# Edits to a minibinder against a DUF4440 domain-containing protein

The target is a DUF4440 domain-containing protein.

Target sequence: MSGNKQQIIDLETRFWQSMVDKDAKLAKSMIAEECLLTGPMGAMKIDPDRYESLTEEGQWTLRSFKLSDVDVIMPSDEVAVIAYKVHQKGEMKGKPMDMKCADSSTWVRDGRAWKCALHTETMLQNA

Starting binder: FWLIIFVKLYIERVAKGEVQGFNLSEQTRQQVLKILYIMLEKDDGELNEKEKEAAKKIIKNLES

Predicted starting complex, target first:
């Protein structure tokens, strides 16, 4: 795996760590001006300011995450796609949350920085 | 935790009058319901009155 692919893995990991740290400013800096989300009820759009406020105001705490089965493709020098499994544990208003999901992000180069333009998350079913 | 962010954005869309139908797997349905009930559990300002009504509509649809 090239050093460019490892950079993308590090970006994704840093973004997850920003959720653990509740570092809304860092998270905002990693989101593209228009970022798409997909989930079980369809597709949404979010911008960096809105993501920052949701992180600051959210009554959730991510305690830990573990990425596995990580794969990166880079269709161009300016676009990278990462997909992986994530086991995430934490709480929301004191209630425990434990989720195993398959996630992906599309990272797009914005000048010298990579920004997330799409994130998807799908709950994995128990075997 | 992206799911929690997604659910909040979806509540806001429903509160603005958007109506959607969807089918979820049982495990996903239960997790979304858990998040919704937690958001409603206390009157702590996380949801305004329209958003509370929207969250209750979503719960009704998921439980019906």
């Amino acid at each position: 795996m090239s050093g460019n692919k490892q950079q993308i893995i590090d970006l994704e990991t840093r973004f997850w760590q920003s959720m653990v740290d509740k570092d809304a400013k860092l998270a905002k800096s990693m989101i593209a001006e228009e970022c798409l989300l997909t989930g079980p009820m369809g597709a949404m759009k979010i911008d960096p300011d809105r993501y920052e406020s949701l992180t600051e105001e959210g009554q959730w705490t991510l305690r830990s995450f573990k990425l596995s089965d990580v794969d990166v493709i880079m269709p161009s020098d300016e676009v990278a796609v990462i997909a992986y499994k994530v086991h995430q544990k934490g709480e929301m208003k004191g209630k425990p949350m434990d989720m195993k999901c398959a996630d992906s992000s599309t990272w797009v180069r914005d000048g010298r920085a990579w920004k997330c333009a799409l994130h998807t998350e799908t709950m994995l079913q128990n075997a | 935790f992206w799911l929690i962010i997604f659910v909040k954005l979806y509540i806001e869309r429903v509160a603005k009058g958007e109506v959607q139908g969807f089918n979820l797997s049982e495990q996903t349905r239960q997790q979304v319901l858990k998040i919704l009930y937690i958001m409603l559990e206390k009157d702590d300002g996380e949801l305004n009155e329209k958003e509370k009504e929207a969250a209750k509509k979503i719960i009704k649809n998921l439980e019906s």

All structures and binding effects described here are computed predictions, not measurements.

## Phe22 to Leu

Does changing binder Phe22 to Leu improve affinity for the target?

Prediction: Yes, affinity improves greatly. Either residue at this loop position rests against target Met41. Elsewhere, binder Leu3 and Thr28 gain contact with target Met123, so the smaller side chain may let the binder settle differently. This candidate becomes the parent, the best design so far, on which further edits are made.

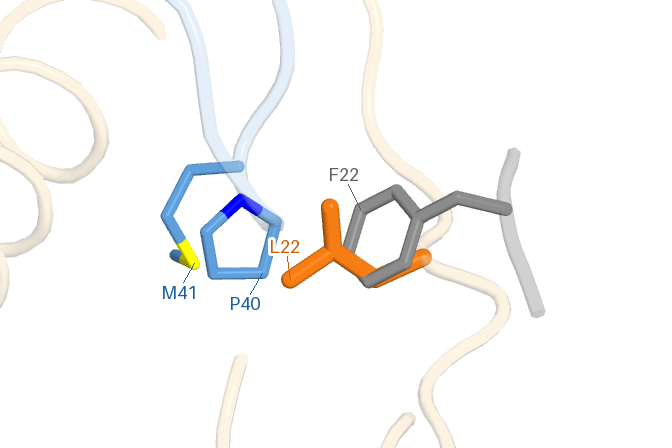
Phe22 to Leu, with the old side chain gray, the new one orange, and target Pro40 and Met41 blue. Dashes in these pictures mark polar contacts in a single prediction; the text follows the consensus of the predictions, so the two can differ.

## Leu3 to Ala and Met39 to Gly

Is binding enhanced by Leu3 to Ala together with Met39 to Gly?

Prediction: No, it is greatly diminished. Binder position 3, in the first helix, loses target Pro40 and Met123, while position 39, in the second, loses target Met92. Both keep their backbone hydrogen bonds. Lost hydrophobic packing is the likely cause, though neither edit can be singled out.

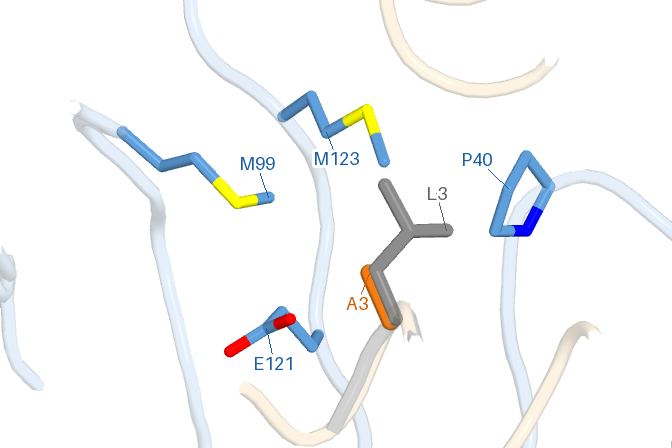
Leu3 to Ala, with target Pro40, Met99, Glu121 and Met123.

## Phe6 to Val and Leu9 to His

Does a candidate with Phe6 to Val and Leu9 to His bind at least as well as the parent?

Prediction: No, it falls far short. In the binder's first helix, Val6 no longer reaches target Leu37, Thr38 or Gly39, and the more polar His9 loses target Leu54. Either edit, or both, may leave this largely nonpolar surface poorly covered.

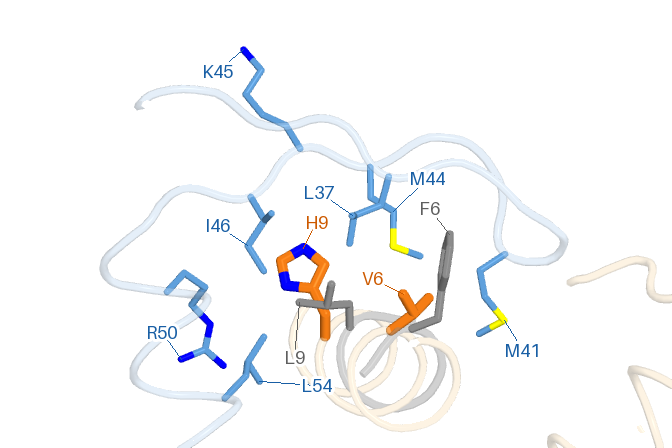
Phe6 to Val and Leu9 to His, with target Leu37, Met41, Met44 and Leu54.

## Glu41 to Ile

Does Glu41 to Ile raise the binder's affinity?

Prediction: No, affinity is steady. This loop residue trades a salt bridge with target Lys95 for packing against the same lysine, whose long carbon chain can accommodate a hydrophobic neighbor. The parent keeps Glu41.

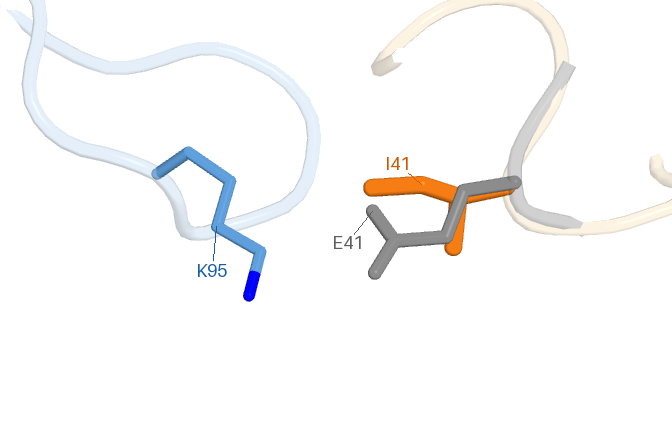
Glu41 to Ile, beside target Lys95.

## Leu3 to Ser

Is binding strengthened by Leu3 to Ser?

Prediction: No, it is weakened. Serine still touches target Pro40 and adds a hydrogen bond to target Glu121, but gives up target Met123. The polar gain apparently cannot replace leucine's hydrophobic bulk, a reading that also fits the candidate containing Ala3.

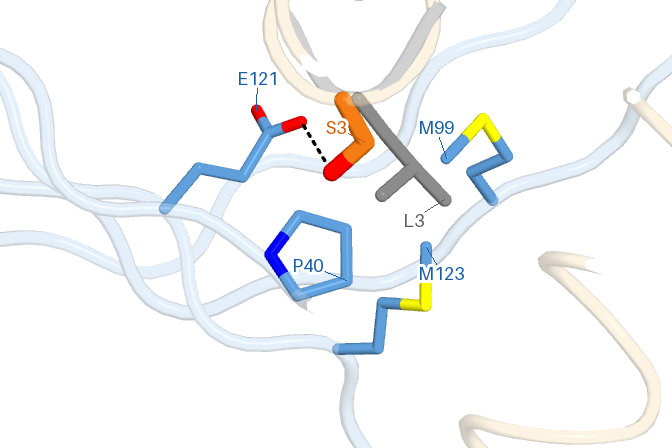
Leu3 to Ser, with target Pro40, Met99, Glu121 and Met123.

## Phe6 to Met

If the parent's binding sets the bar, does Phe6 to Met clear it?

Prediction: Yes, and surpasses it. Methionine lets go of target Met41 and Gly42 but retains target Leu37, Thr38, Gly39 and Met44. Its flexible chain may fit better than a rigid ring while providing the reach that valine lacks. Met6 is carried forward.

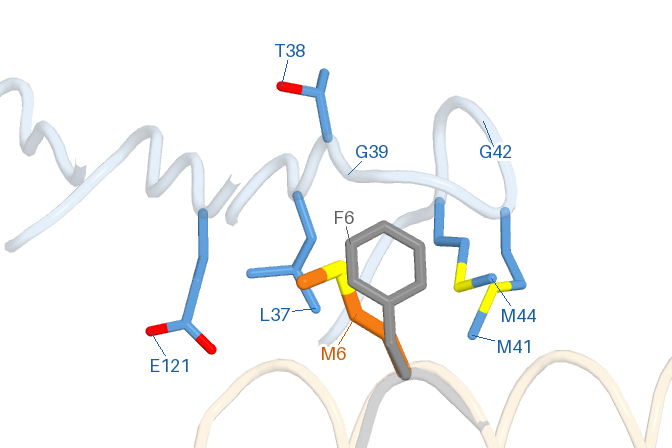
Phe6 to Met, with target Leu37, Thr38, Gly39 and Met44.

## Trp2 to Val and Leu9 to Trp

Does affinity improve when Trp2 to Val is paired with Leu9 to Trp?

Prediction: No, it drops sharply. Trp2, in the binder's first helix, nestles among target Phe15, Trp16, Met19, Leu37 and Tyr51 and hydrogen-bonds to target His119. Valine loses all of these. Binder Trp9 meanwhile exchanges target Leu54 for Gly42 and Ala43. The vacated pocket is a plausible cause, but the two effects are not separated.

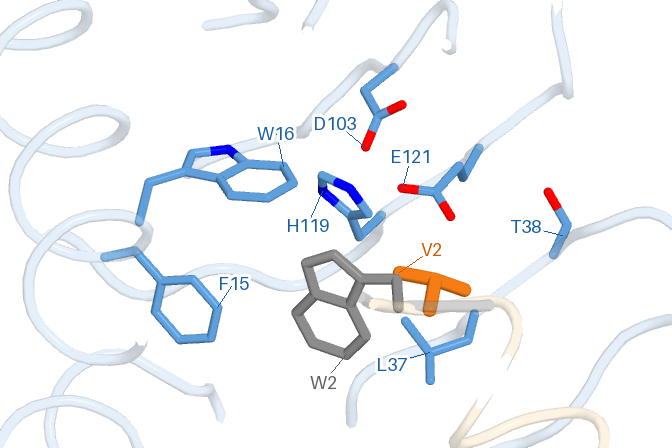
Trp2 to Val, with target Phe15, Trp16, Leu37, His119 and Glu121.

## Phe1 to Asp

Does Phe1 to Asp enhance binding?

Prediction: No, binding is essentially unaltered. The binder's first residue sheds packing against target Thr61, Leu62, Met97 and Met99 but keeps its backbone hydrogen bond to target Gln88. A new hydrogen bond to target Trp60 and contact with target Met19 may compensate. Phe1 stays.

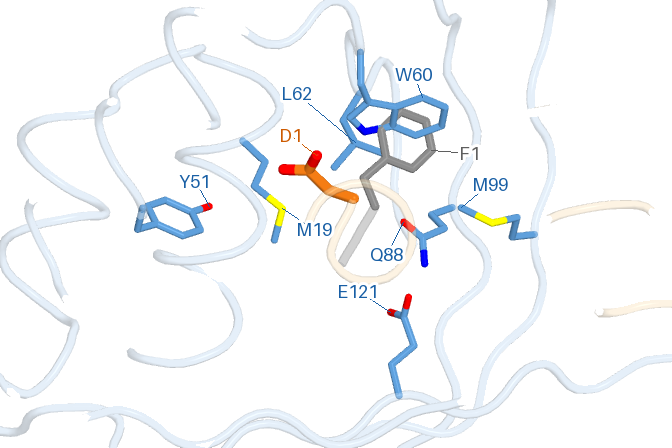
Phe1 to Asp, with target Met19, Trp60, Leu62 and Gln88.

## Ser25 to Pro and Gln31 to Met

Can a candidate with Ser25 to Pro and Gln31 to Met equal the parent's binding?

Prediction: Yes, and it does better. In the binder's loop, Pro25 lies against target Gln125, which serine only grazes. In the second helix, Met31 keeps target Met99 and Met123 and adds Met97, a patch that should suit a nonpolar side chain. Either edit could be responsible, and both enter the new parent.

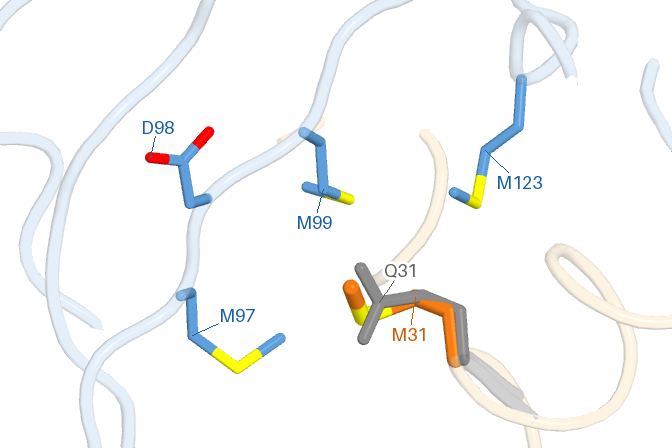
Gln31 to Met, with target Met97, Met99 and Met123.

## Leu24 to Ile

Does Leu24 to Ile improve affinity?

Prediction: No, affinity drops. Both side chains meet target Pro40 from the binder's loop, so the contacts do not explain the loss. Isoleucine's branching near the backbone may fit the loop less well.

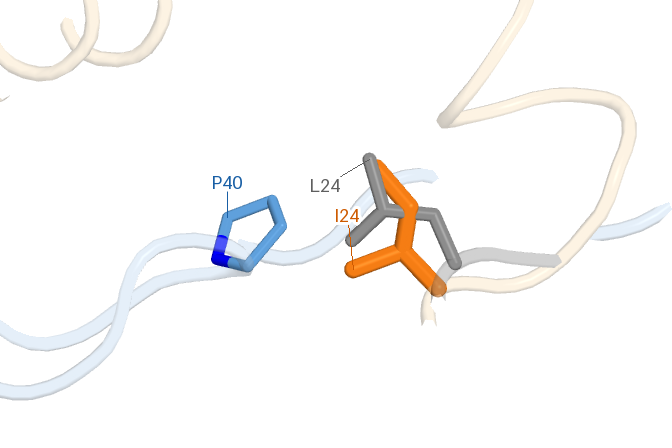
Leu24 to Ile, beside target Pro40.

## Leu22 to Phe

Is binding enhanced by Leu22 to Phe?

Prediction: No, it is diminished. The restored phenylalanine touches target Met41 just as leucine does. That contact leaves the difference unexplained, but the preference for leucine holds in two different parents.

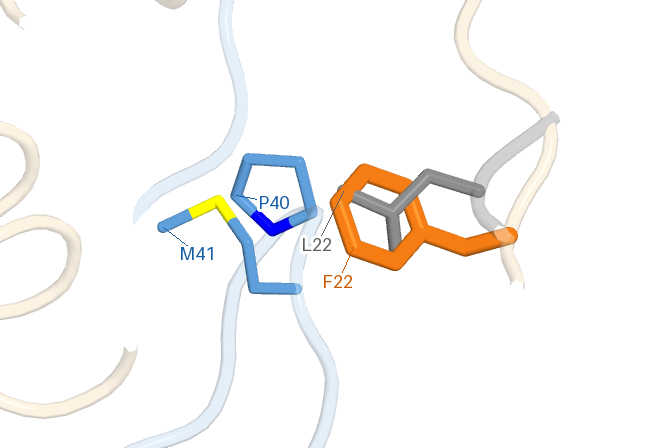
Leu22 to Phe, with target Pro40 and Met41.

## Phe1 to Met and Lys42 to Glu

Does binding hold up to the parent's with Phe1 to Met and Lys42 to Glu?

Prediction: Yes, it matches. Binder Met1 retains target Trp60, Leu62 and Gly90, along with the backbone bond to target Gln88. Binder loop position 42 only brushes target Lys93 with either charge, so it probably matters little. Neither edit is kept.

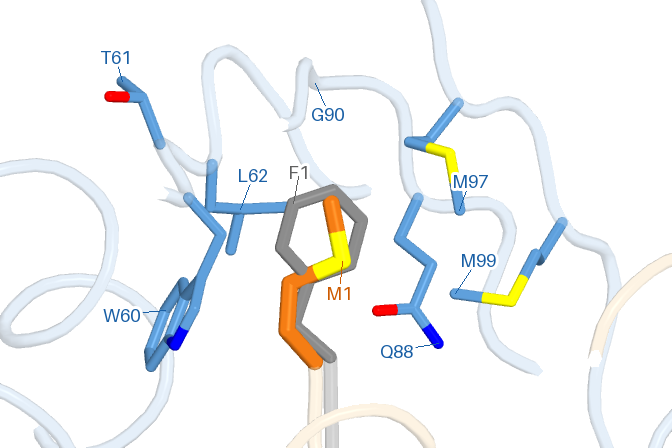
Phe1 to Met, with target Trp60, Leu62, Gln88 and Gly90.

## Lys8 to Leu

Does affinity rise with Lys8 to Leu?

Prediction: No, it is steady. This first-helix edit removes a positive charge near target Arg50 and adds contact with target Trp60, while binder Trp2 loses target Met19. These effects may be small or may cancel. The parent keeps Lys8.

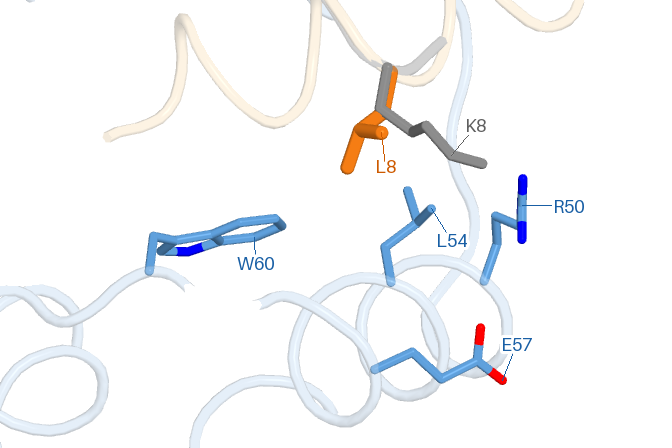
Lys8 to Leu, with target Arg50, Leu54 and Trp60.

## Gln27 to Glu

Does Gln27 to Glu strengthen binding?

Prediction: No, binding is essentially unchanged. From the binder's second helix, both residues touch target Gln125 and Asn126. Glutamate loses a backbone hydrogen bond to the former and adds a bond to the latter, apparently an even trade. Gln27 stays.

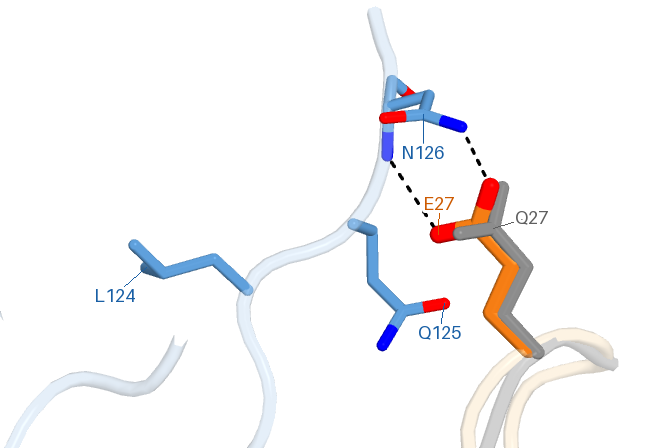
Gln27 to Glu, with target Leu124, Gln125 and Asn126.

## Pro25 to Ala

Does the Pro25 to Ala candidate bind at least as well as the parent?

Prediction: No, it falls short. Alanine hardly reaches target Gln125, and binder Thr28 loses its hydrogen bond to that residue. Proline's ring probably helps through packing, and perhaps by stiffening the loop.

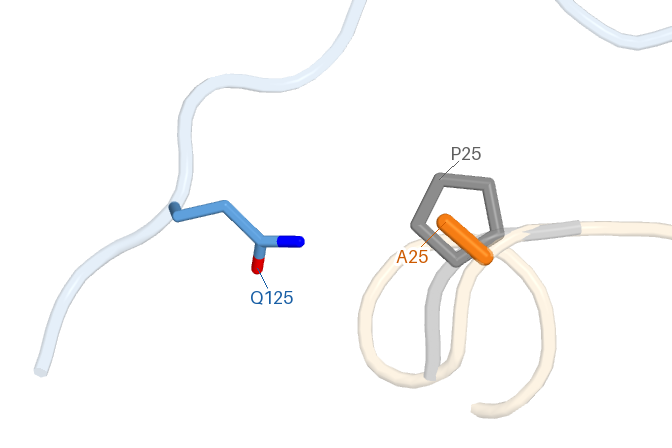
Pro25 to Ala, beside target Gln125.

## Ile35 to Met

Is affinity improved by Ile35 to Met?

Prediction: No, it holds steady. This second-helix position keeps target Met92 and Met97 and gains Met99, which binder Leu3 loses. Packing seems to be redistributed without net gain, and the edit is not kept.

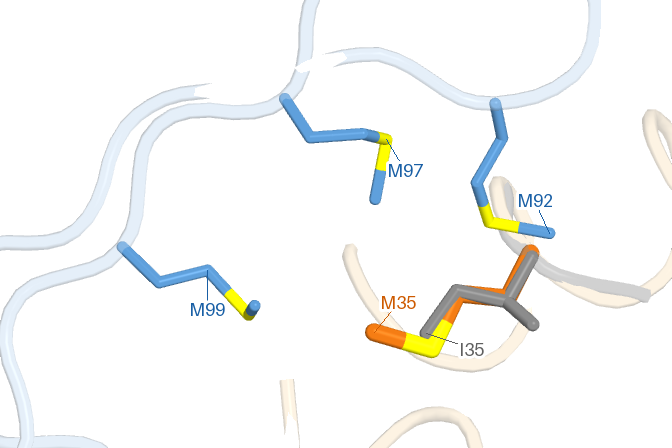
Ile35 to Met, with target Met92, Met97 and Met99.

## Gln27 to His

Is binding enhanced by Gln27 to His?

Prediction: No, it is essentially unaltered. Histidine hydrogen-bonds to the target backbone at Met123 instead of Asn126. Binder Thr28 gains contact with target Met123 and loses its bond to target Gln125, suggesting that this bond is replaceable. The parent is unchanged.

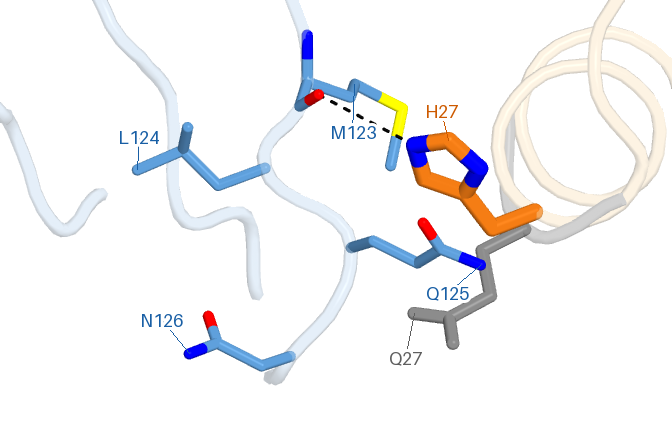
Gln27 to His, with target Met123, Gln125 and Asn126.

## The best design and what the target favors

The best design carries Phe6 to Met, Phe22 to Leu, Ser25 to Pro and Gln31 to Met. Its interface is modelled with confidence, and it is predicted to bind far better than the starting binder.

Final binder: FWLIIMVKLYIERVAKGEVQGLNLPEQTRQMVLKILYIMLEKDDGELNEKEKEAAKKIIKNLES

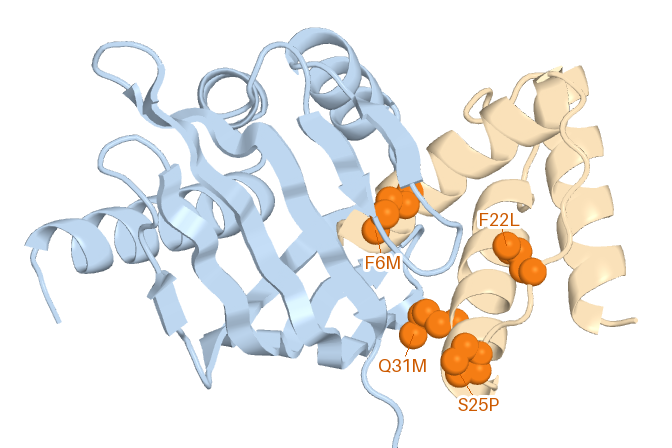
The final complex, with the target pale blue, the binder pale orange, and side chains that differ from the start as orange spheres.

The predictions favor a binder that covers this methionine-rich target with well-fitted hydrophobic side chains. In the first helix, that means Trp2 in the aromatic pocket, Leu3 against target Pro40 and Met123, and a long, flexible Met6 reaching target Leu37. Binder Leu9, Met31 and Met39 extend the nonpolar face, although they, like Trp2, are tested only in paired edits. In the connecting loop, shape matters: the predictions prefer Leu22 to phenylalanine, Leu24 to isoleucine and Pro25 to alanine.

Binder positions 1, 8, 27, 35, 41 and 42 tolerate the replacements tried, without predicted benefit. The predictions argue against a small side chain at position 3, and most strongly against the paired edits that shorten a large hydrophobic residue at position 2, 3 or 6.